# Substitutions in a minibinder against a Helicobacter tetratricopeptide repeat protein

The binder covers a largely helical surface on a tetratricopeptide repeat protein from an unclassified Helicobacter. This surface joins the target's N-terminal helix, a loop rich in aliphatic residues, and C-terminal helices bearing aromatic side chains. All structures and binding outcomes here are computed, and none has been tested by experiment.

Target sequence: MDKHLLASIYDIKGEKEKVVKICRNILDSNPKDKEAEETLRRIATKNIDISELNKDMYNFFIKANSKDELNELERWLIGN

Starting binder, 91 residues: SLKRAIKPLVLFAAAALQDPEATGRKNFRLFVRVAKRLIRRAARRNPKKAEEAWRKVEEIKRRTEKKLDKGAKRVSPSDIADVLLALYELA

At the start, binder helix 1 runs across target Leu5, Leu53, Tyr58, Phe61, Trp76 and Leu77. Helix 2 meets target Phe61 and Glu74, while helix 4 follows the target from Met1 to Lys13. Each mutant is made from, and compared with, the best design so far, called the parent. Substitutions are always in the binder.

## Helix 1 and the target's N-terminal helix

The first mutant has glutamate in place of Lys3 and arginine in place of Ala14, both in helix 1. Lys3 has no steady target contact, and Ala14 rests on target Ile48. The predicted outcome for engagement of the target is an improvement, and both substitutions carry forward.

Glu3 lies against target Met1. Arg14 reaches along target Ile12, Ile48 and Ile50 and hydrogen-bonds to Ser8 and the Asp49 backbone, despite the like charge of target Arg42 nearby. Binder Gln18 picks up target Ile48, while binder Leu11 leaves Ile50. Arginine's long hydrocarbon stem and polar tip plausibly suit this junction of helix and loop, but neither substitution is tested alone.

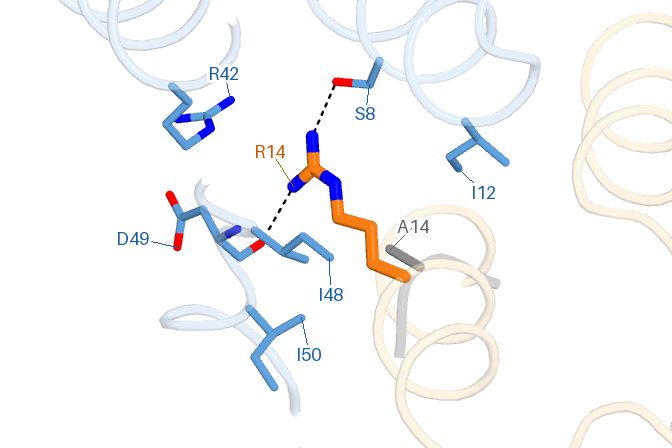
Arginine in place of Ala14, with the old side chain gray, the new one orange, and target Ser8, Ile12, Arg42, Ile48, Asp49 and Ile50 blue. In every panel, a dashed line is a polar contact in that particular model; the text follows the consensus of the predictions, so the two can differ.

Next comes isoleucine in place of Val10, a helix 1 residue that only grazes target Ser8, Ile9 and Ile12. This mutant shows improved predicted binding and becomes the parent. Ile10 settles against target Leu5, Ser8 and Ile9, and binder Arg33 gains a hydrogen bond to the target's Asn65 backbone. The extra carbon probably closes a gap while preserving valine's branched, nonpolar character.

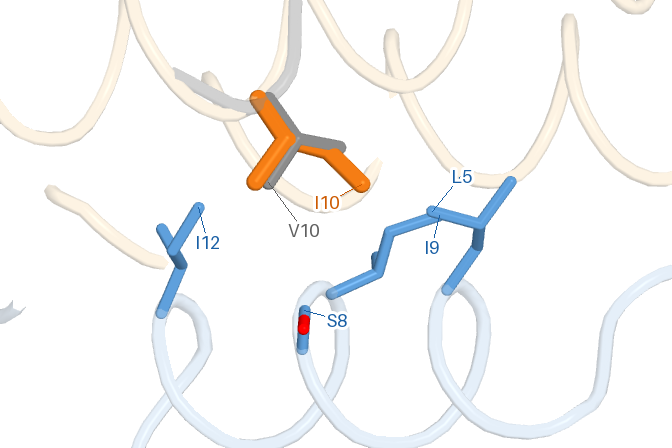
Isoleucine in place of Val10, beside target Leu5, Ser8, Ile9 and Ile12.

## The target's chain ends and the binder's periphery

Arginine in place of Pro8 is paired with tyrosine in place of Trp54. Pro8, in helix 1, sits on target Trp76 and Leu77, whereas Trp54, in helix 3, has no lasting target contact. The pair likely makes the binder neither tighter nor looser than the parent. Arg8 keeps proline's partners and hydrogen-bonds to the Trp76 backbone, but binder Arg4 loses target Ile78, a possible offset. Tyr54 remains unengaged.

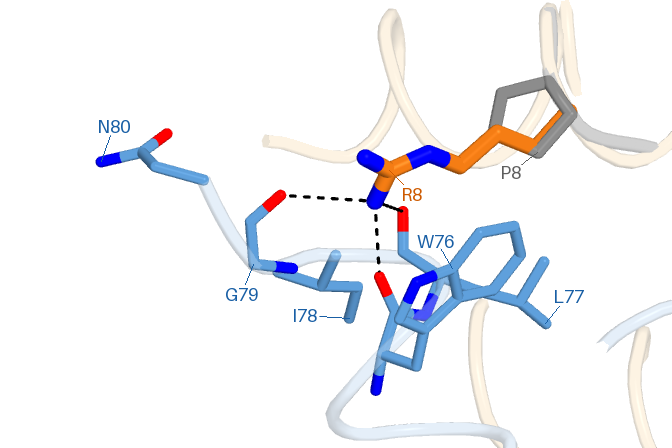
Arginine in place of Pro8, beside target Trp76 through Asn80.

Serine in place of Lys67 changes another helix 3 residue with no steady target partner. The computed effect is neutral for binding. Serine also makes no steady contact, which probably explains the indifference, although binder Ala91 slips off target Met1.

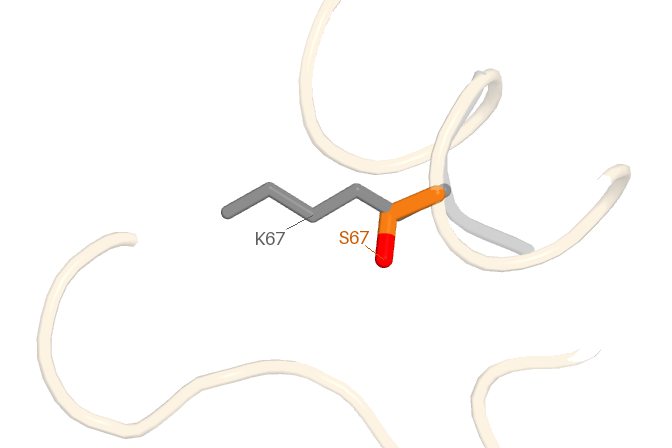
Serine in place of Lys67, with no target residue near enough to draw.

Arginine in place of Pro8 now appears alone, at the position resting on target Trp76 and Leu77. Predicted affinity is maintained. Arg8 retains that packing and hydrogen-bonds to the backbones of target Trp76 and Gly79, while binder Arg4 trades target Ile78 for a hydrogen bond to Asn80. Polar contacts at a chain end may add little because water competes for them.

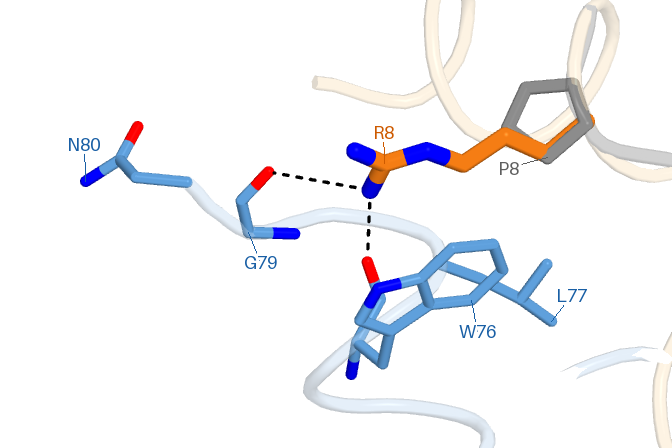
Arginine in place of Pro8, with target Trp76, Leu77, Gly79 and Asn80.

Leucine in place of Ala91 enlarges the binder's C-terminal residue, which touches target Met1. The modelled outcome for engagement is a loss. Leu91 finds no steady partner. Binder Glu3 also leaves Met1 and sits near the like charge of target Asp2, and binder Arg4 loses target Ile78. The larger residue may unsettle this edge of the interface.

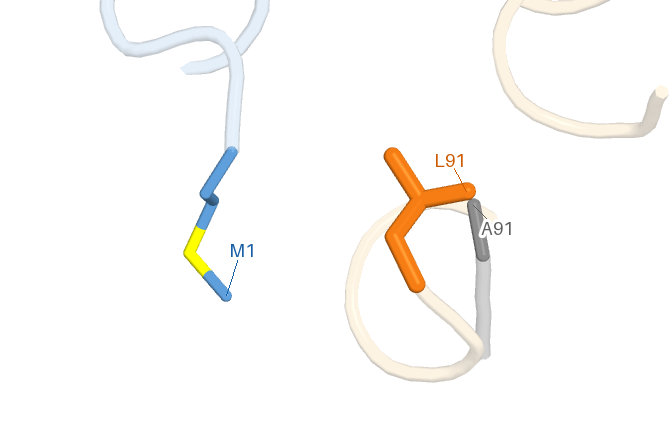
Leucine in place of Ala91, near target Met1.

Lysine in place of Arg45 alters a helix 2 position without persistent target contact. The mutant shows unchanged predicted binding. The charge is conserved and no contacts shift, consistent with a position outside the interface.

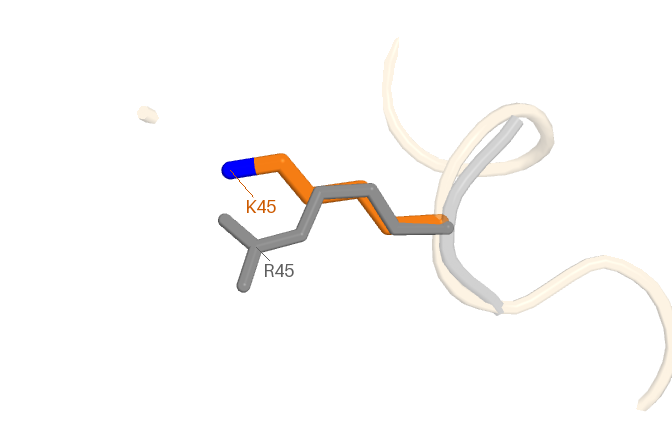
Lysine in place of Arg45, with no target residue within drawing range.

## Around target Ile48, Tyr58 and Phe61

Phenylalanine in place of Asn27 comes with lysine in place of Glu59. In the parent, Asn27 of helix 2 brushes target Ile62, and Glu59 of helix 3 has no regular target partner. The binder is expected to be neither tighter nor looser. Phe27 meets target Phe61, and Lys59 stays unengaged. The aromatic contact may add little because binder Phe12, Leu30 and Phe31 already cover that ring.

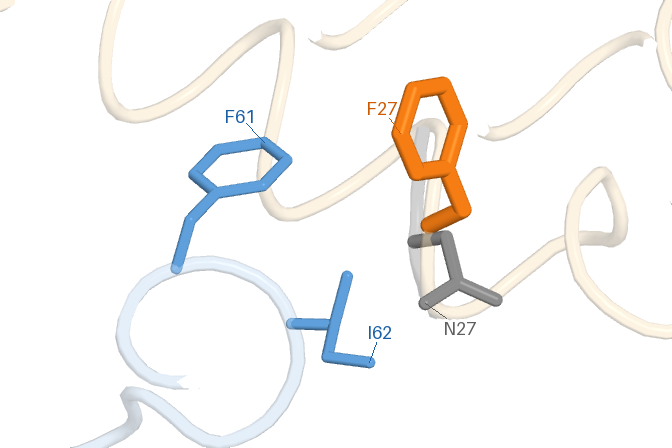
Phenylalanine in place of Asn27, beside target Phe61 and Ile62.

Tryptophan in place of Ala16 changes a helix 1 residue whose backbone hydrogen-bonds to target Tyr58. The predicted effect is unfavorable for binding. Trp16 lies against target Tyr58 and Phe61, but the backbone hydrogen bond between binder Ala5 and target Leu77 disappears. The bulky ring may shift helix 1, gaining local packing at a cost farther along.

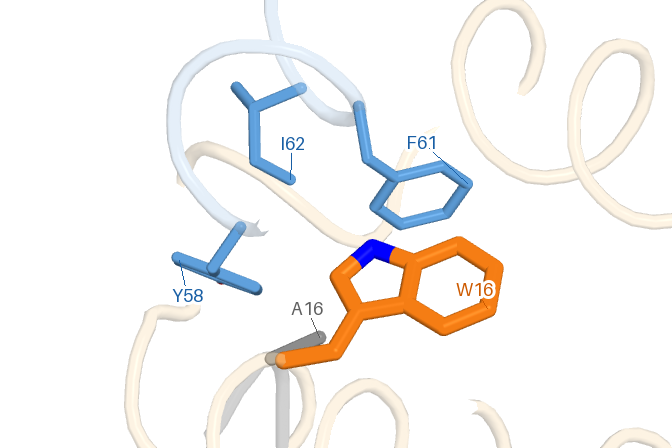
Tryptophan in place of Ala16, beside target Tyr58, Phe61 and Ile62.

The next mutant has asparagine in place of Gln18 and phenylalanine in place of Asn27. Gln18, in helix 1, leans on target Ile48, and Asn27 skims target Ile62. Predicted affinity decreases. Asn18 still reaches Ile48 and Phe27 again meets target Phe61, but the hydrogen bonds from binder Ala16 to target Tyr58 and from binder Arg33 to target Asn65 are gone. Since Phe27 is tolerated alongside Lys59, suspicion falls on the shorter residue 18, though this pair cannot isolate it.

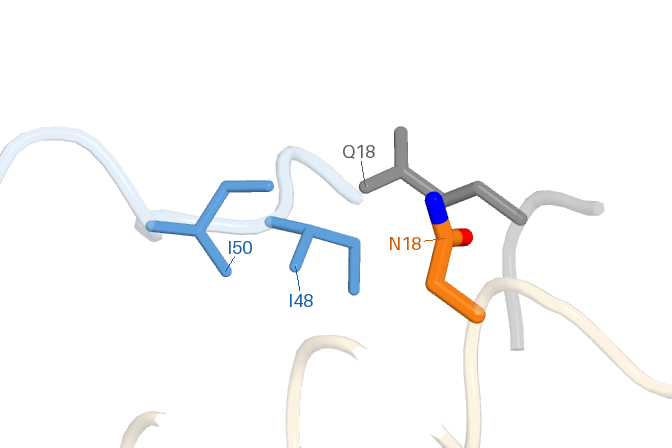
Asparagine in place of Gln18, beside target Ile48 and Ile50.

## Target Trp76 and Leu77, together with other sites

Arginine in place of Pro8 is combined with leucine in place of Ala91. The proline contacts target Trp76 and Leu77, and the alanine contacts target Met1. The predicted outcome for engagement is no change. Arg8 bonds to the target backbone at Trp76 and Gly79, Leu91 grazes target Leu5, and binder Ala5 gains target Ile78. Binder Glu3 again leaves Met1, so that loss alone cannot explain the result for Leu91 by itself. Arg8 may compensate here.

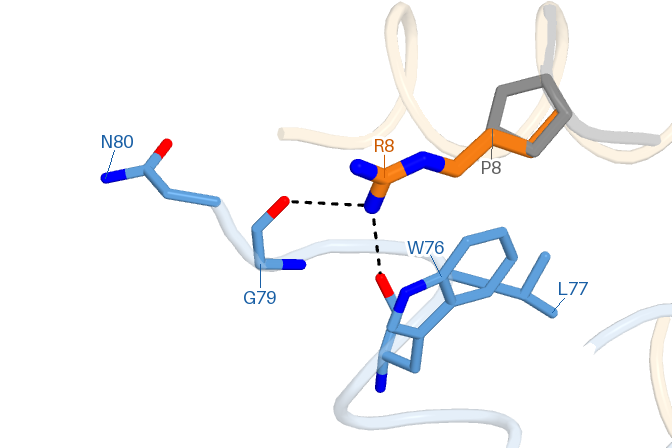
Arginine in place of Pro8 in the Leu91 mutant, with target Trp76, Leu77, Gly79 and Asn80.

Arginine in place of Pro8 next accompanies asparagine in place of Gln18, changing the residues on target Trp76 and Leu77 and on target Ile48, respectively. The mutant shows reduced predicted binding. Arg8 makes the same backbone bonds as it does alone, while Asn18 scarcely reaches Ile48. Because Arg8 alone is neutral, Asn18 is the likely cause. Glutamine's length seems useful, but the Ile48 contact is an incomplete explanation, since it survives in the other Asn18 mutant.

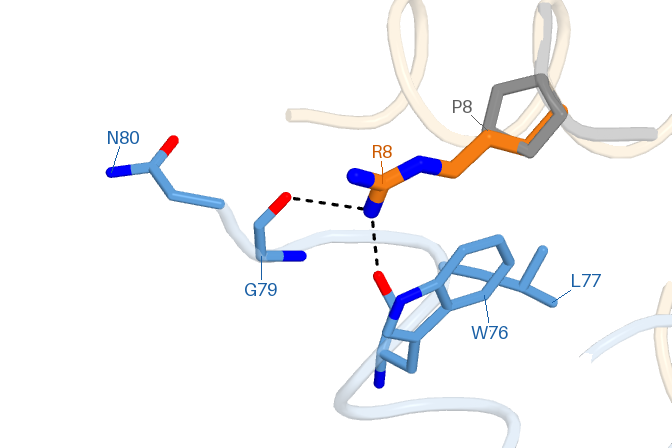
Arginine in place of Pro8 in the Asn18 mutant, with target Trp76, Leu77, Gly79 and Asn80.

Another mutant joins arginine in place of Pro8, on target Trp76 and Leu77, with lysine in place of the unengaged Arg45. This likely leaves binding as tight as the parent's in the model. Arg8 now hydrogen-bonds to the target backbone at Trp76, Leu77, Gly79 and Asn80, while binder Arg4 moves from target Ile78 to Gly79. Even this richer network appears to be an even exchange.

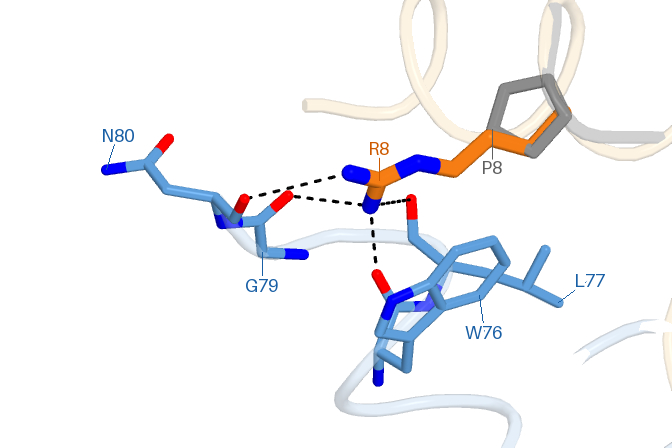
Arginine in place of Pro8 in the Lys45 mutant, with target Trp76, Leu77, Gly79 and Asn80.

Arginine in place of Pro8 also appears with phenylalanine in place of Asn27. Pro8 lies on target Trp76 and Leu77, and Asn27 lightly touches target Ile62. The computed effect on binding is neutral. Arg8 bonds to the Trp76 and Leu77 backbones, and Phe27 contacts target Phe61. As in every Arg8 mutant, binder Arg4 gives up target Ile78, which may cancel any gain.

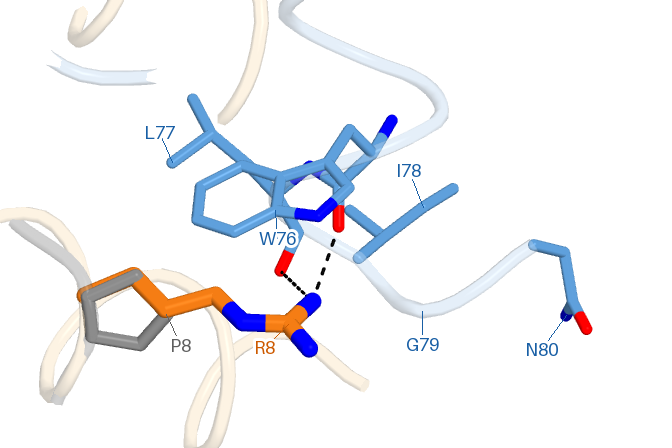
Arginine in place of Pro8 in the Phe27 mutant, with target Trp76 through Asn80.

## The target's aromatic cluster

Leucine in place of Phe12 changes a helix 1 residue nestled among target Leu53, Met57, Tyr58, Phe61 and Trp76. Predicted affinity decreases sharply. Of those partners, Leu12 keeps only Tyr58 and Phe61. Binder Arg4 and Pro8 lose their packing against target Ile78 and Trp76, and binder Ala5 loses its backbone bond to target Leu77. New contacts elsewhere, including binder Asp19 with Tyr58, do not compensate. Leucine is probably too small to fill the pocket and keep the helix seated.

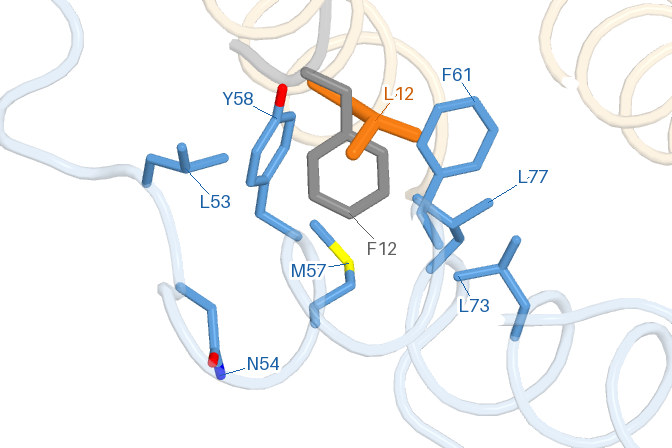
Leucine in place of Phe12, among target Leu53, Asn54, Met57, Tyr58, Phe61, Leu73 and Leu77.

## Helix 4 and the binder's tail

Tyrosine in place of Trp54 is paired with leucine in place of Ala91. Trp54 has no steady target partner, and Ala91 touches target Met1. The predicted outcome for engagement is a loss. Tyr54 stays unengaged and Leu91 does contact Met1, yet binder Glu3 and Arg4 lose target Met1 and Ile78. The result matches Leu91 alone, but the same losses occur in its neutral pairing with Arg8, so the contacts leave the cause unresolved.

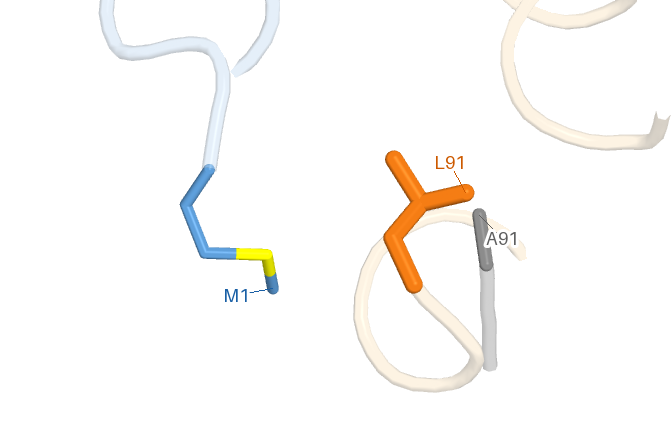
Leucine in place of Ala91 in the Tyr54 mutant, near target Met1.

Asparagine in place of Pro77 comes with valine in place of Leu85, both in helix 4. Pro77 rests on target Ile12, and Leu85 on target Tyr10. The mutant shows reduced binding in the prediction. Asn77 hydrogen-bonds to the Ile12 backbone, but Val85 only skims target Ile9 and Tyr10. Binder Ser78 loses its hydrogen bond to target Lys13, and binder Ala81 leaves Ile12. Thinner packing along the helix is a plausible cause, though the substitutions cannot be separated.

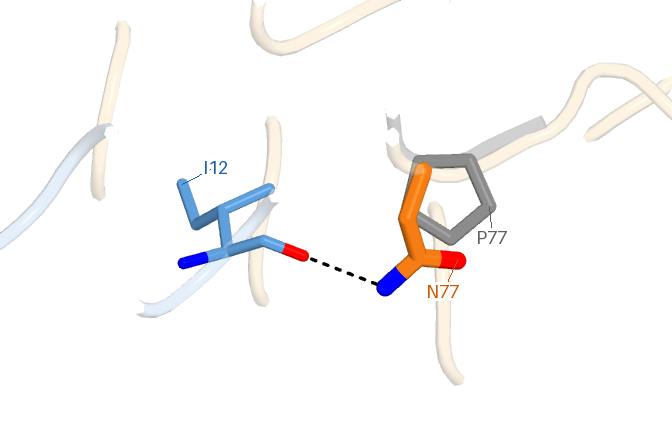
Asparagine in place of Pro77, beside target Ile12.

## The whole interface

The best design carries glutamate in place of Lys3, isoleucine in place of Val10 and arginine in place of Ala14. It is predicted to bind far better than the starting design, and its interface is modelled with confidence.

Final sequence: SLERAIKPLILFARAALQDPEATGRKNFRLFVRVAKRLIRRAARRNPKKAEEAWRKVEEIKRRTEKKLDKGAKRVSPSDIADVLLALYELA

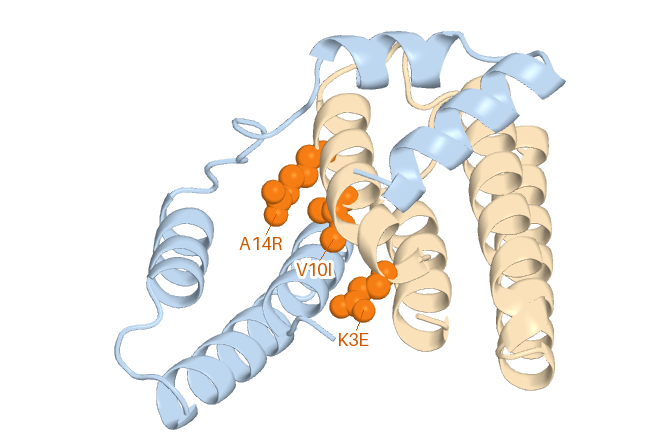
The final complex, with the target pale blue, the binder pale orange, and side chains that differ from the start as orange spheres.

The predictions favor a binder anchored through helix 1. Position 12 calls for an aromatic side chain, here phenylalanine, that spans the pocket from target Leu53 to Trp76. Isoleucine at 10 fits the target's N-terminal helix better than valine. Arginine at 14, favored together with glutamate at 3, links that helix to the loop around target Ile48. Alanine at 16 and glutamine at 18 are preferred over the alternatives tried.

On either side, the favored design combines nonpolar packing with complementary charge. Binder Leu30 and Phe31 cover target Phe61, and binder Pro77, Ala81, Leu84, Leu85 and Tyr88 line the target's N-terminal helix. Salt bridges join binder Arg37 and Arg41 to target Glu74, and binder Asp82 to target Lys13, although no mutant replaces these residues.

The predictions argue most strongly against shrinking position 12. They also disfavor bulk at 16, a shorter amide at 18, asparagine at 77 combined with valine at 85, and leucine at 91 in most settings. Extra hydrogen bonds to the target's C-terminal backbone, an added ring at 27 and the changes tried away from the interface bring no predicted gain.